# Shaping a nanobody against PilT

A phenylalanine juts from a helix of the target, the twitching motility protein PilT from Eubacteriales, and nanobody side chains gather around its ring. All structures and binding outcomes here are computed predictions, not measurements.

Target sequence: MVGIICGQKGKGKTKFLLEQANEAAEKSNGSVVYLDKSSKHMFELNNKIRLINMKEYPIDSYDGVVGFISGLLSGNHDIDNVFFDNFLKVAGVEDDTSKISDFISVLDKVGGSDVKFTVCICLDKSELPDDVLDKITVAC

Starting nanobody: QLQLVESGGGLVQAGGSMRLSCAASGTSLIYGMGWHRQAPGKQRELVAKIIAGEPDYDDSVKGRFTISRDNTKNTVYLQMNSLKVEDTAVYYCAAIVGPGFYLLYWGQGTQVTVSS

Folding the sequences together gives this model.
């Protein structure tokens, strides 16, 4: 299951992501993971949330991100929510909208029914592929 | 295992000053330290943080509060000046342990009461 928070840079996407992550941590019986390119938001997260700073790993490609997430979930079966800030930038796919659809589909398959992904995409709703529009939960 | 021990709280008159201290022990990998507070009936909120010597503050306390860290003692301080009744809260020391999985740890809290 994948939910999208979308909007142009500076439109408050990270605020919504943090709020949803903290709400999930209060309700979850499993583990909540927050993926970001920095640790600067760590003080704003519930202390049950594990933050991973993707910048600390040599991950700079789509396949690298997919492999990292697959390994994370395979090693940690208690994860039920993954929150992902700066999604397109981490994966290096900012300039190719066809990769957005593929990536969302991959996350949906990898997570199945057991893991919910919530991702921030730094694009306006009008810039997203039609086939992911039904996954948008917040448009900034 | 990380332990955070706050000190310095108590009763103070509005307009007064107070200094909180928090000592961290039990791990060497403290990425950052900070302070949260929780007023009665309100959610816990970040007051100030310091990471790599760079302080950052909530707007409600800018210019009145100063955070500092003594890395040789793994101790963080919060100097609170020009205190207001609305600063009344339990103040919690916080520390971020990393790298790898980053985790936030809390102290037990210390009460600060500002009387008019």
């Amino acid at each position: 299951m994948v939910g999208i928070i979308c909007g142009q840079k500076g439109k408050g996407k990270t605020k919504f992501l943090l709020e949803q992550a903290n709400e999930a941590a209060e309700k979850s019986n499993g583990s909540v993971v927050y993926l970001d390119k920095s640790s600067k938001h760590m003080f704003e997260l519930n202390n049950k949330i594990r933050l991973i700073n993707m910048k600390e790993y040599p991950i700079d490609s789509y396949d690298g991100v997919v492999g990292f997430i697959s390994g994370l979930l395979s090693g940690n079966h208690d994860i039920d929510n993954v929150f992902f800030d700066n999604f397109l930038k981490v994966a290096g796919v900012e300039d190719d909208t066809s990769k957005i659809s593929d990536f969302i589909s991959v996350l949906d398959k990898v997570g199945g029914s057991d893991v919910k992904f919530t991702v921030c995409i730094c694009l306006d709703k009008s810039e997203l592929p039609d086939d992911v529009l039904d996954k948008i939960t917040v448009a900034c | 295992q990380l332990q955070l021990v706050e000190s310095g709280g108590g009763l103070v008159q509005a307009g007064g000053s107070m200094r909180l201290s928090c000592a961290a022990s039990g791990t060497s990998l403290i990425y950052g330290m900070g302070w949260h507070r929780q007023a009665p009936g309100k959610q816990r909120e970040l007051v100030a943080k310091i990471i790599a010597g760079e302080p950052d503050y909530d707007d409600s306390v800018k210019g009145r509060f100063t955070i500092s860290r003594d890395n040789t003692k793994n101790t963080v301080y919060l100097q609170m000046n020009s205190l207001k009744v609305e600063d009344t809260a339990v103040y919690y020391c916080a520390a971020i342990v990393g790298p790898g999985f980053y985790l936030l740890y809390w102290g037990q809290g210390t009460q600060v009461t500002v009387s008019s």

Numbering is sequential along each chain, without an antibody scheme. That phenylalanine, target F43, is initially surrounded by binder H36, L46, K49, I51, A94, I96 and L104. Nearby, the binder's CDR3 loop follows the target strand from R50 to N53. Each candidate is made from, and compared with, the best design so far: the parent.

## K to Y at position 49, L to W at position 104

Do these replacements strengthen or weaken the complex?

Prediction: They weaken it, and the parent stays.

K49 in CDR2 hydrogen-bonds to the backbone of target K40 and touches F43, while L104 in CDR3 lies against target F43 and N47. Two larger rings may crowd this area, but the candidate cannot be placed reliably.

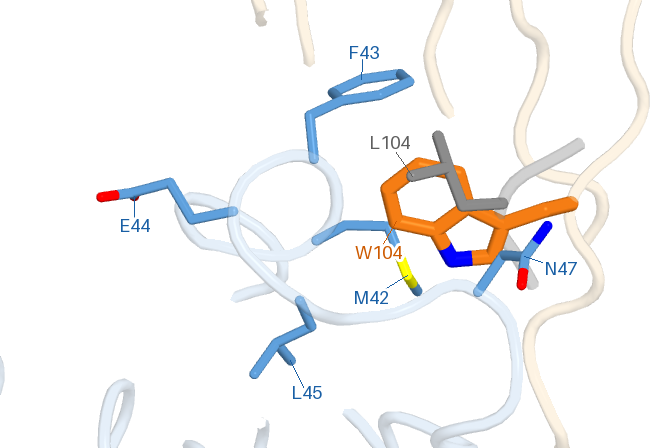
L to W at position 104, with the old side chain gray, the new one orange and target residues, including F43 and N47, blue. In every panel, a dashed line is a polar contact in that particular model; the discussion ignores those that don't recur across predictions.

## K to L at position 49, L to Y at position 104

Is this pair a good or bad idea for binding?

Prediction: A bad idea; binding drops.

Leucine cannot make the side-chain hydrogen bond of binder K49, and tyrosine adds bulk at 104. With the binding geometry uncertain, neither can be singled out.

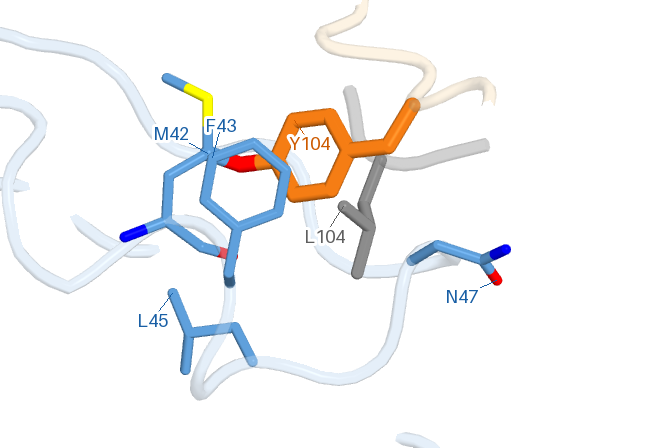
L to Y at position 104, beside target F43 and N47.

## I to E at position 96, G to I at position 100

Should these CDR3 replacements be avoided?

Prediction: Yes, binding drops.

Binder I96 contacts target M42 and F43, whereas G100 only grazes the strand and E56. No dependable arrangement emerges, but a charge beside hydrophobic residues or lost glycine flexibility could be costly.

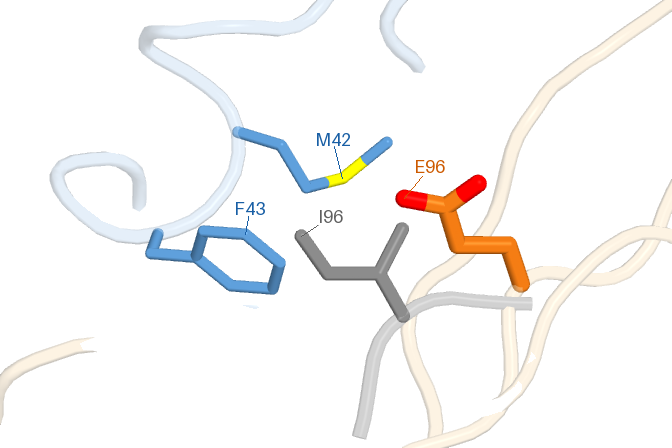
I to E at position 96, near target M42 and F43.

## L to W at position 103

Does tryptophan here strengthen or weaken the complex?

Prediction: It weakens it.

L103 in CDR3 rests against target R50. The larger ring may fit poorly beside that arginine, though its contacts are unresolved.

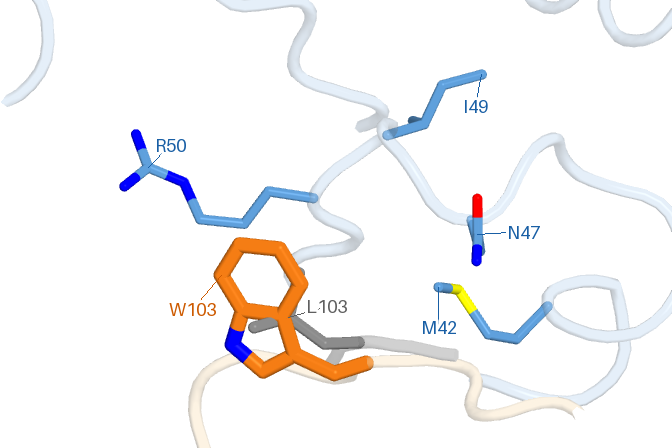
L to W at position 103, with target I49 and R50.

## I to A at position 96

Is trimming this side chain a good or bad idea?

Prediction: A good idea; affinity rises, and this candidate becomes the parent.

Binder A96 keeps contact with target F43 but leaves M42. Elsewhere, the backbone of binder G100 gains a hydrogen bond to target E56, while Y102 loses contact with target N53. A small nonpolar residue may let CDR3 settle more comfortably.

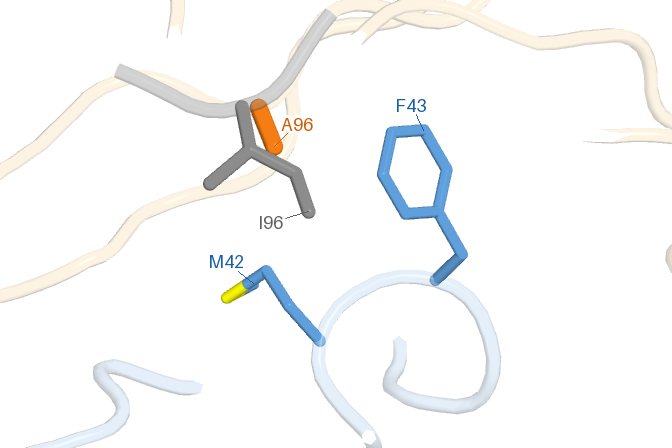
I to A at position 96, beside target M42 and F43.

## Y to F at position 102

Should removing this hydroxyl be avoided?

Prediction: Yes, binding drops sharply.

Y102 in CDR3 touches target S39, M42, L51 and E56, pairs backbones with L51 and hydrogen-bonds to E56. With phenylalanine, no reliable complex emerges. Since only the hydroxyl is removed, its bond to E56 probably matters.

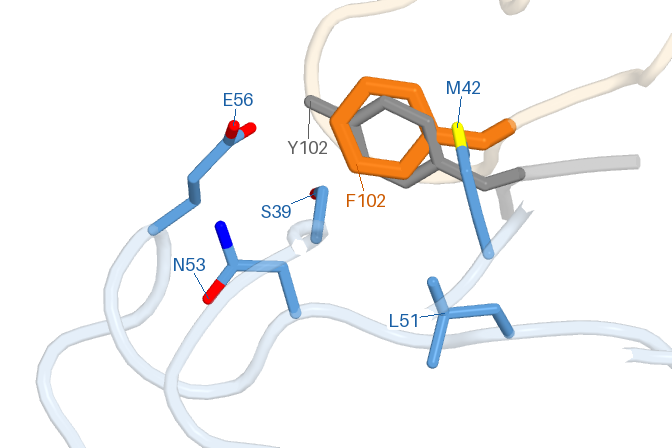
Y to F at position 102, among target M42, L51 and E56.

## F to I at position 101

Does isoleucine here strengthen or weaken the complex?

Prediction: It strengthens it, and I101 is carried forward.

In the parent, F101 of CDR3 contacts target I52 and L72; isoleucine contacts R50 instead. Its branched shape may suit an extended backbone alongside the strand, but the contacts alone do not explain the gain.

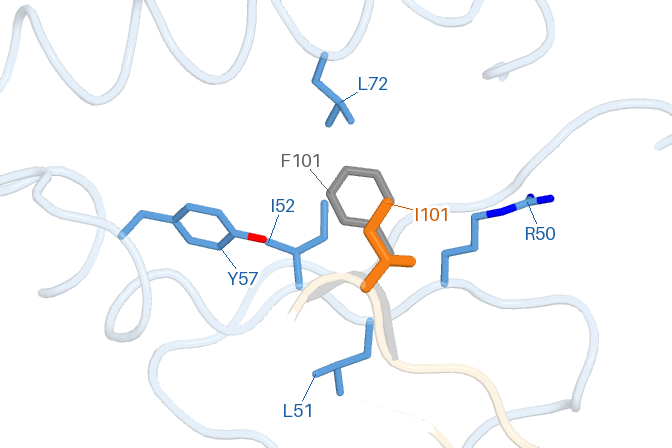
F to I at position 101, with target R50, I52 and L72.

## L to R at position 104

Is arginine here a good or bad idea?

Prediction: A bad idea; binding falls steeply.

Binder R104 still touches target F43 and N47, adds M42, and hydrogen-bonds to the backbones of M42, N46 and I49. Binder I51 also reaches target M42, while Y31 stops packing against target S39. The added bonds do not explain the loss; perhaps they fail to repay the cost of stripping water from a charge.

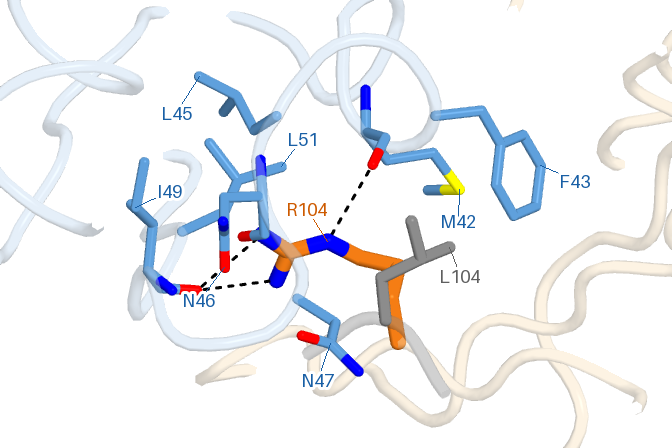
L to R at position 104, among target M42, F43, N46 and I49.

## K to L at position 49, I to Y at position 51

Should this CDR2 pair be avoided?

Prediction: Yes, binding is far weaker.

Both parent residues touch target F43. Losing the bond to target K40 or crowding F43 with a ring at 51 could be responsible, but the modelled complex is too uncertain to tell.

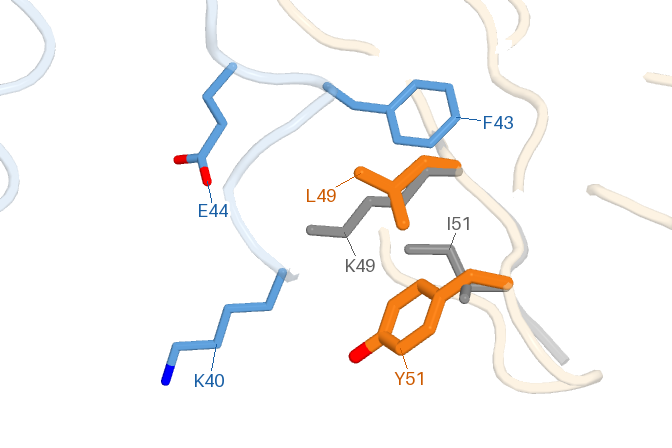
K to L at position 49 and I to Y at position 51, overlaid on the parent's pose near target K40 and F43.

## K to Y at position 49, P to E at position 99

Do these replacements strengthen or weaken the complex?

Prediction: They strengthen it, and both join the parent.

Binder Y49 lies against target F43 without lysine's bond to K40. E99 in CDR3, like proline, only brushes target E56. Binder G100 gains a backbone pairing with target N53 and I101 reaches target I52, while Y31 loses its hydrogen bond to target S39. Closer strand pairing may account for the gain, though neither replacement can be credited alone.

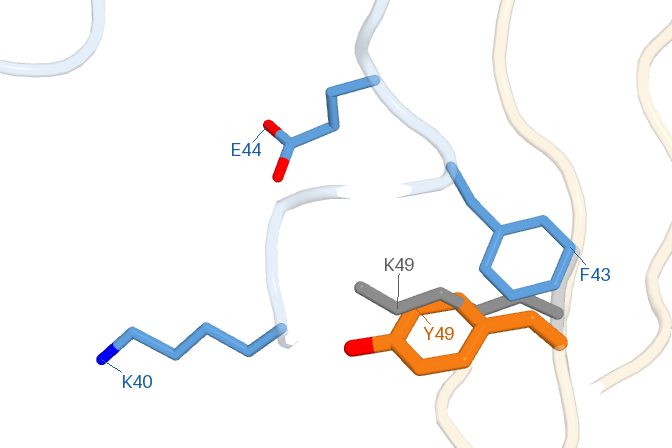
K to Y at position 49, beside target K40 and F43.

## Y to L at position 31, A to S at position 52

Is this combination a good or bad idea?

Prediction: A good idea; affinity rises, and both are kept.

Y31 in CDR1 rests on target S39, which leucine hardly reaches. Position 52 in CDR2 has no consistent target contact before or after. Binder Y49 gains a hydrogen bond to the backbone of target K40, so the pair's benefit may be indirect.

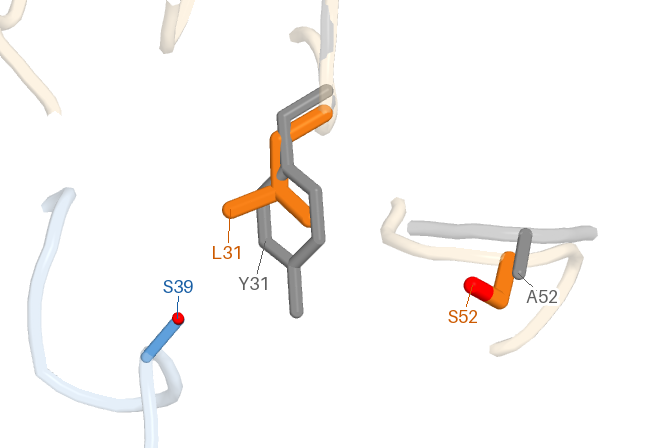
Y to L at position 31 and A to S at position 52, with target S39.

## L to Y at position 104

Should this replacement on its own be avoided?

Prediction: Yes, binding drops greatly.

Binder L104 sits against target F43 and N47; tyrosine yields no trustworthy placement. Together with the arginine and tryptophan candidates, this suggests a preference for a compact nonpolar side chain.

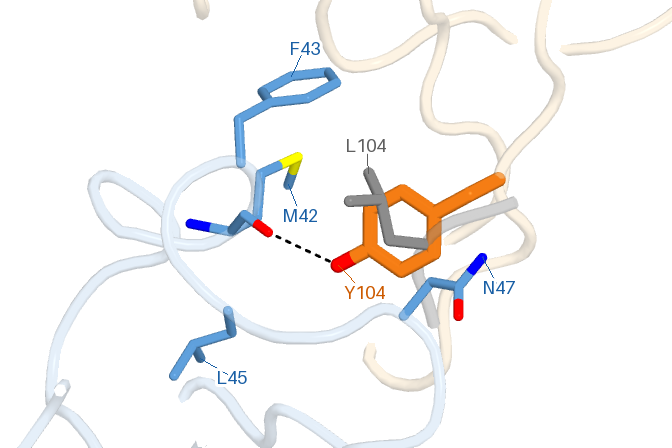
L to Y at position 104, near target F43, L45 and N47.

## G to A at position 100, I to Y at position 101

Does this pair strengthen or weaken the complex?

Prediction: It weakens it severely.

The backbone of binder G100 bonds to target N53 and E56, while I101 touches R50 and I52. Enlarging either residue might disturb this close fit, although the new contacts cannot be established.

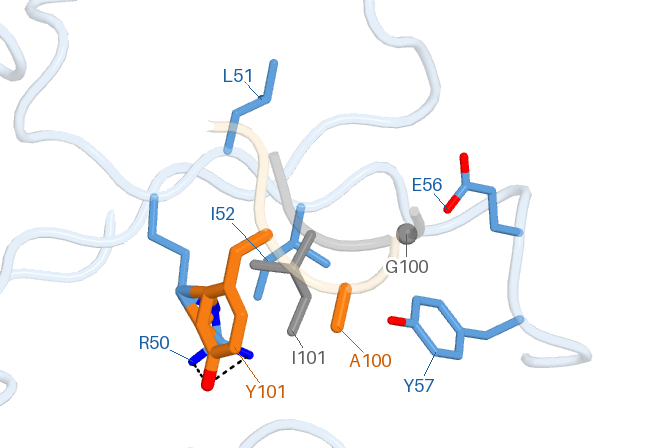
G to A at position 100 and I to Y at position 101, by target R50, I52 and E56.

## Y to T at position 102, L to Y at position 103

Are these replacements a good or bad idea?

Prediction: A bad idea; affinity falls sharply.

Binder T102 keeps the backbone pairing with target L51 and contact with M42, but hydrogen-bonds to S39 instead of E56. Y103 loses leucine's contact with target R50. Binder G100 also loses its bond to E56, and binder E99 now lies near that like charge. These changes probably outweigh new packing by binder I51 on target K40 and L104 on target M42.

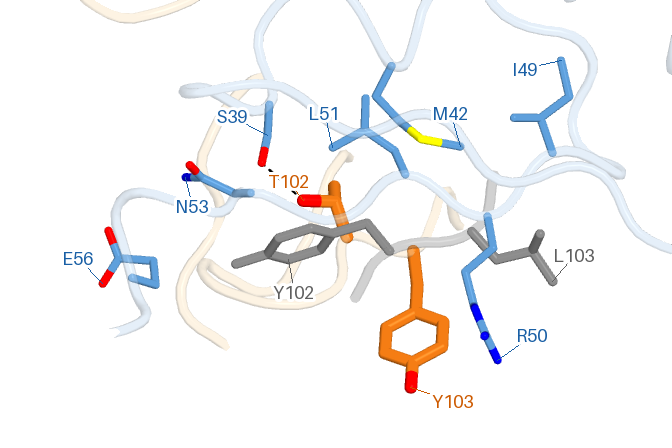
Y to T at position 102 and L to Y at position 103, with target S39, R50 and E56.

## Y to F at position 102, L to Y at position 103

Should this aromatic pair be avoided?

Prediction: Yes, binding is much weaker.

Phenylalanine lacks the hydroxyl for target E56, and tyrosine replaces the leucine against target R50. The resulting geometry is uncertain, but the earlier candidate with F102 alone suggests that replacement could suffice.

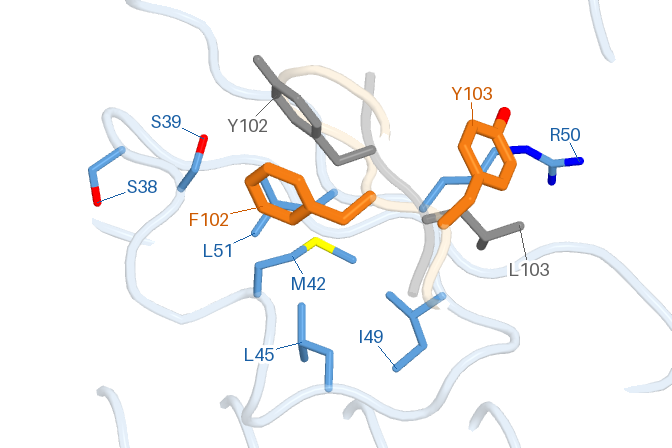
Y to F at position 102 and L to Y at position 103, overlaid on the parent's pose near target M42, R50 and L51.

## A to L at position 96, Y to L at position 102

Do these leucines strengthen or weaken the complex?

Prediction: They weaken it greatly, and the parent stays.

Binder L96 restores bulk where alanine meets target M42 and F43, and the L102 side chain cannot hydrogen-bond to target E56. Either could hurt, and no reliable structure separates them.

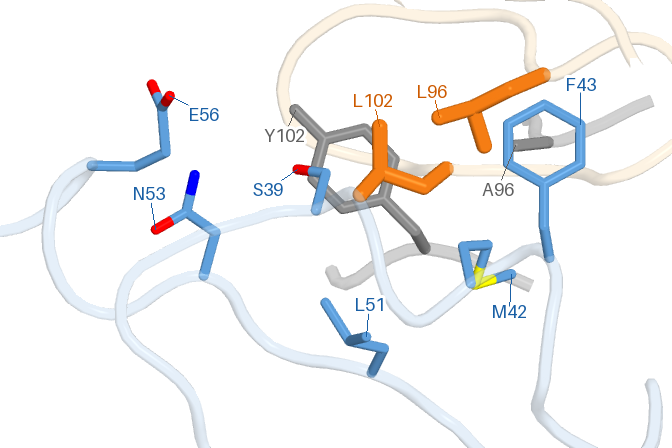
A to L at position 96 and Y to L at position 102, with target M42, F43 and E56.

## What PilT wants from a binder

The best design carries L31, Y49, S52, A96, E99 and I101. It is predicted to bind far better than the starting nanobody, with a confidently modelled interface.

Final sequence: QLQLVESGGGLVQAGGSMRLSCAASGTSLILGMGWHRQAPGKQRELVAYIISGEPDYDDSVKGRFTISRDNTKNTVYLQMNSLKVEDTAVYYCAAAVGEGIYLLYWGQGTQVTVSS

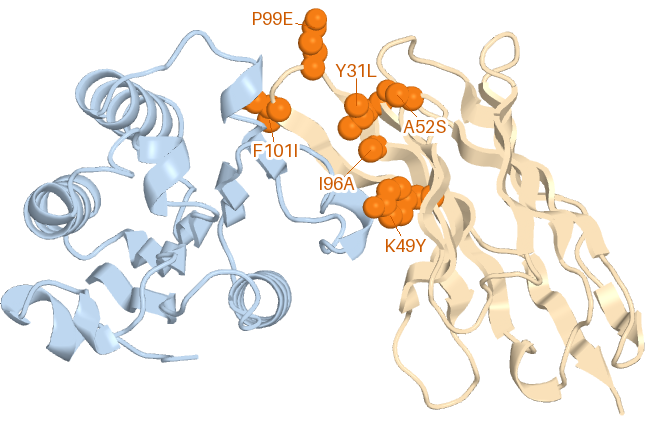
The whole final complex, with the target pale blue, the binder pale orange and side chains that differ from the start as orange spheres.

The predictions favor a largely hydrophobic cradle for target F43, built from binder H36, L46, Y49, I51, A94, A96 and L104. H36 and Y49 add hydrogen bonds to the target backbone, and W106 rests against target N47. Among the residues tried, small alanine suits position 96 and leucine suits 104.

Along the target strand, they favor backbone pairing through binder G100 and Y102, aliphatic I101 and L103 against target R50, and a tyrosine hydroxyl at 102 for target E56. They argue against removing that hydroxyl, placing large rings at 101, 103 or 104, or putting arginine at 104, even though it adds hydrogen bonds.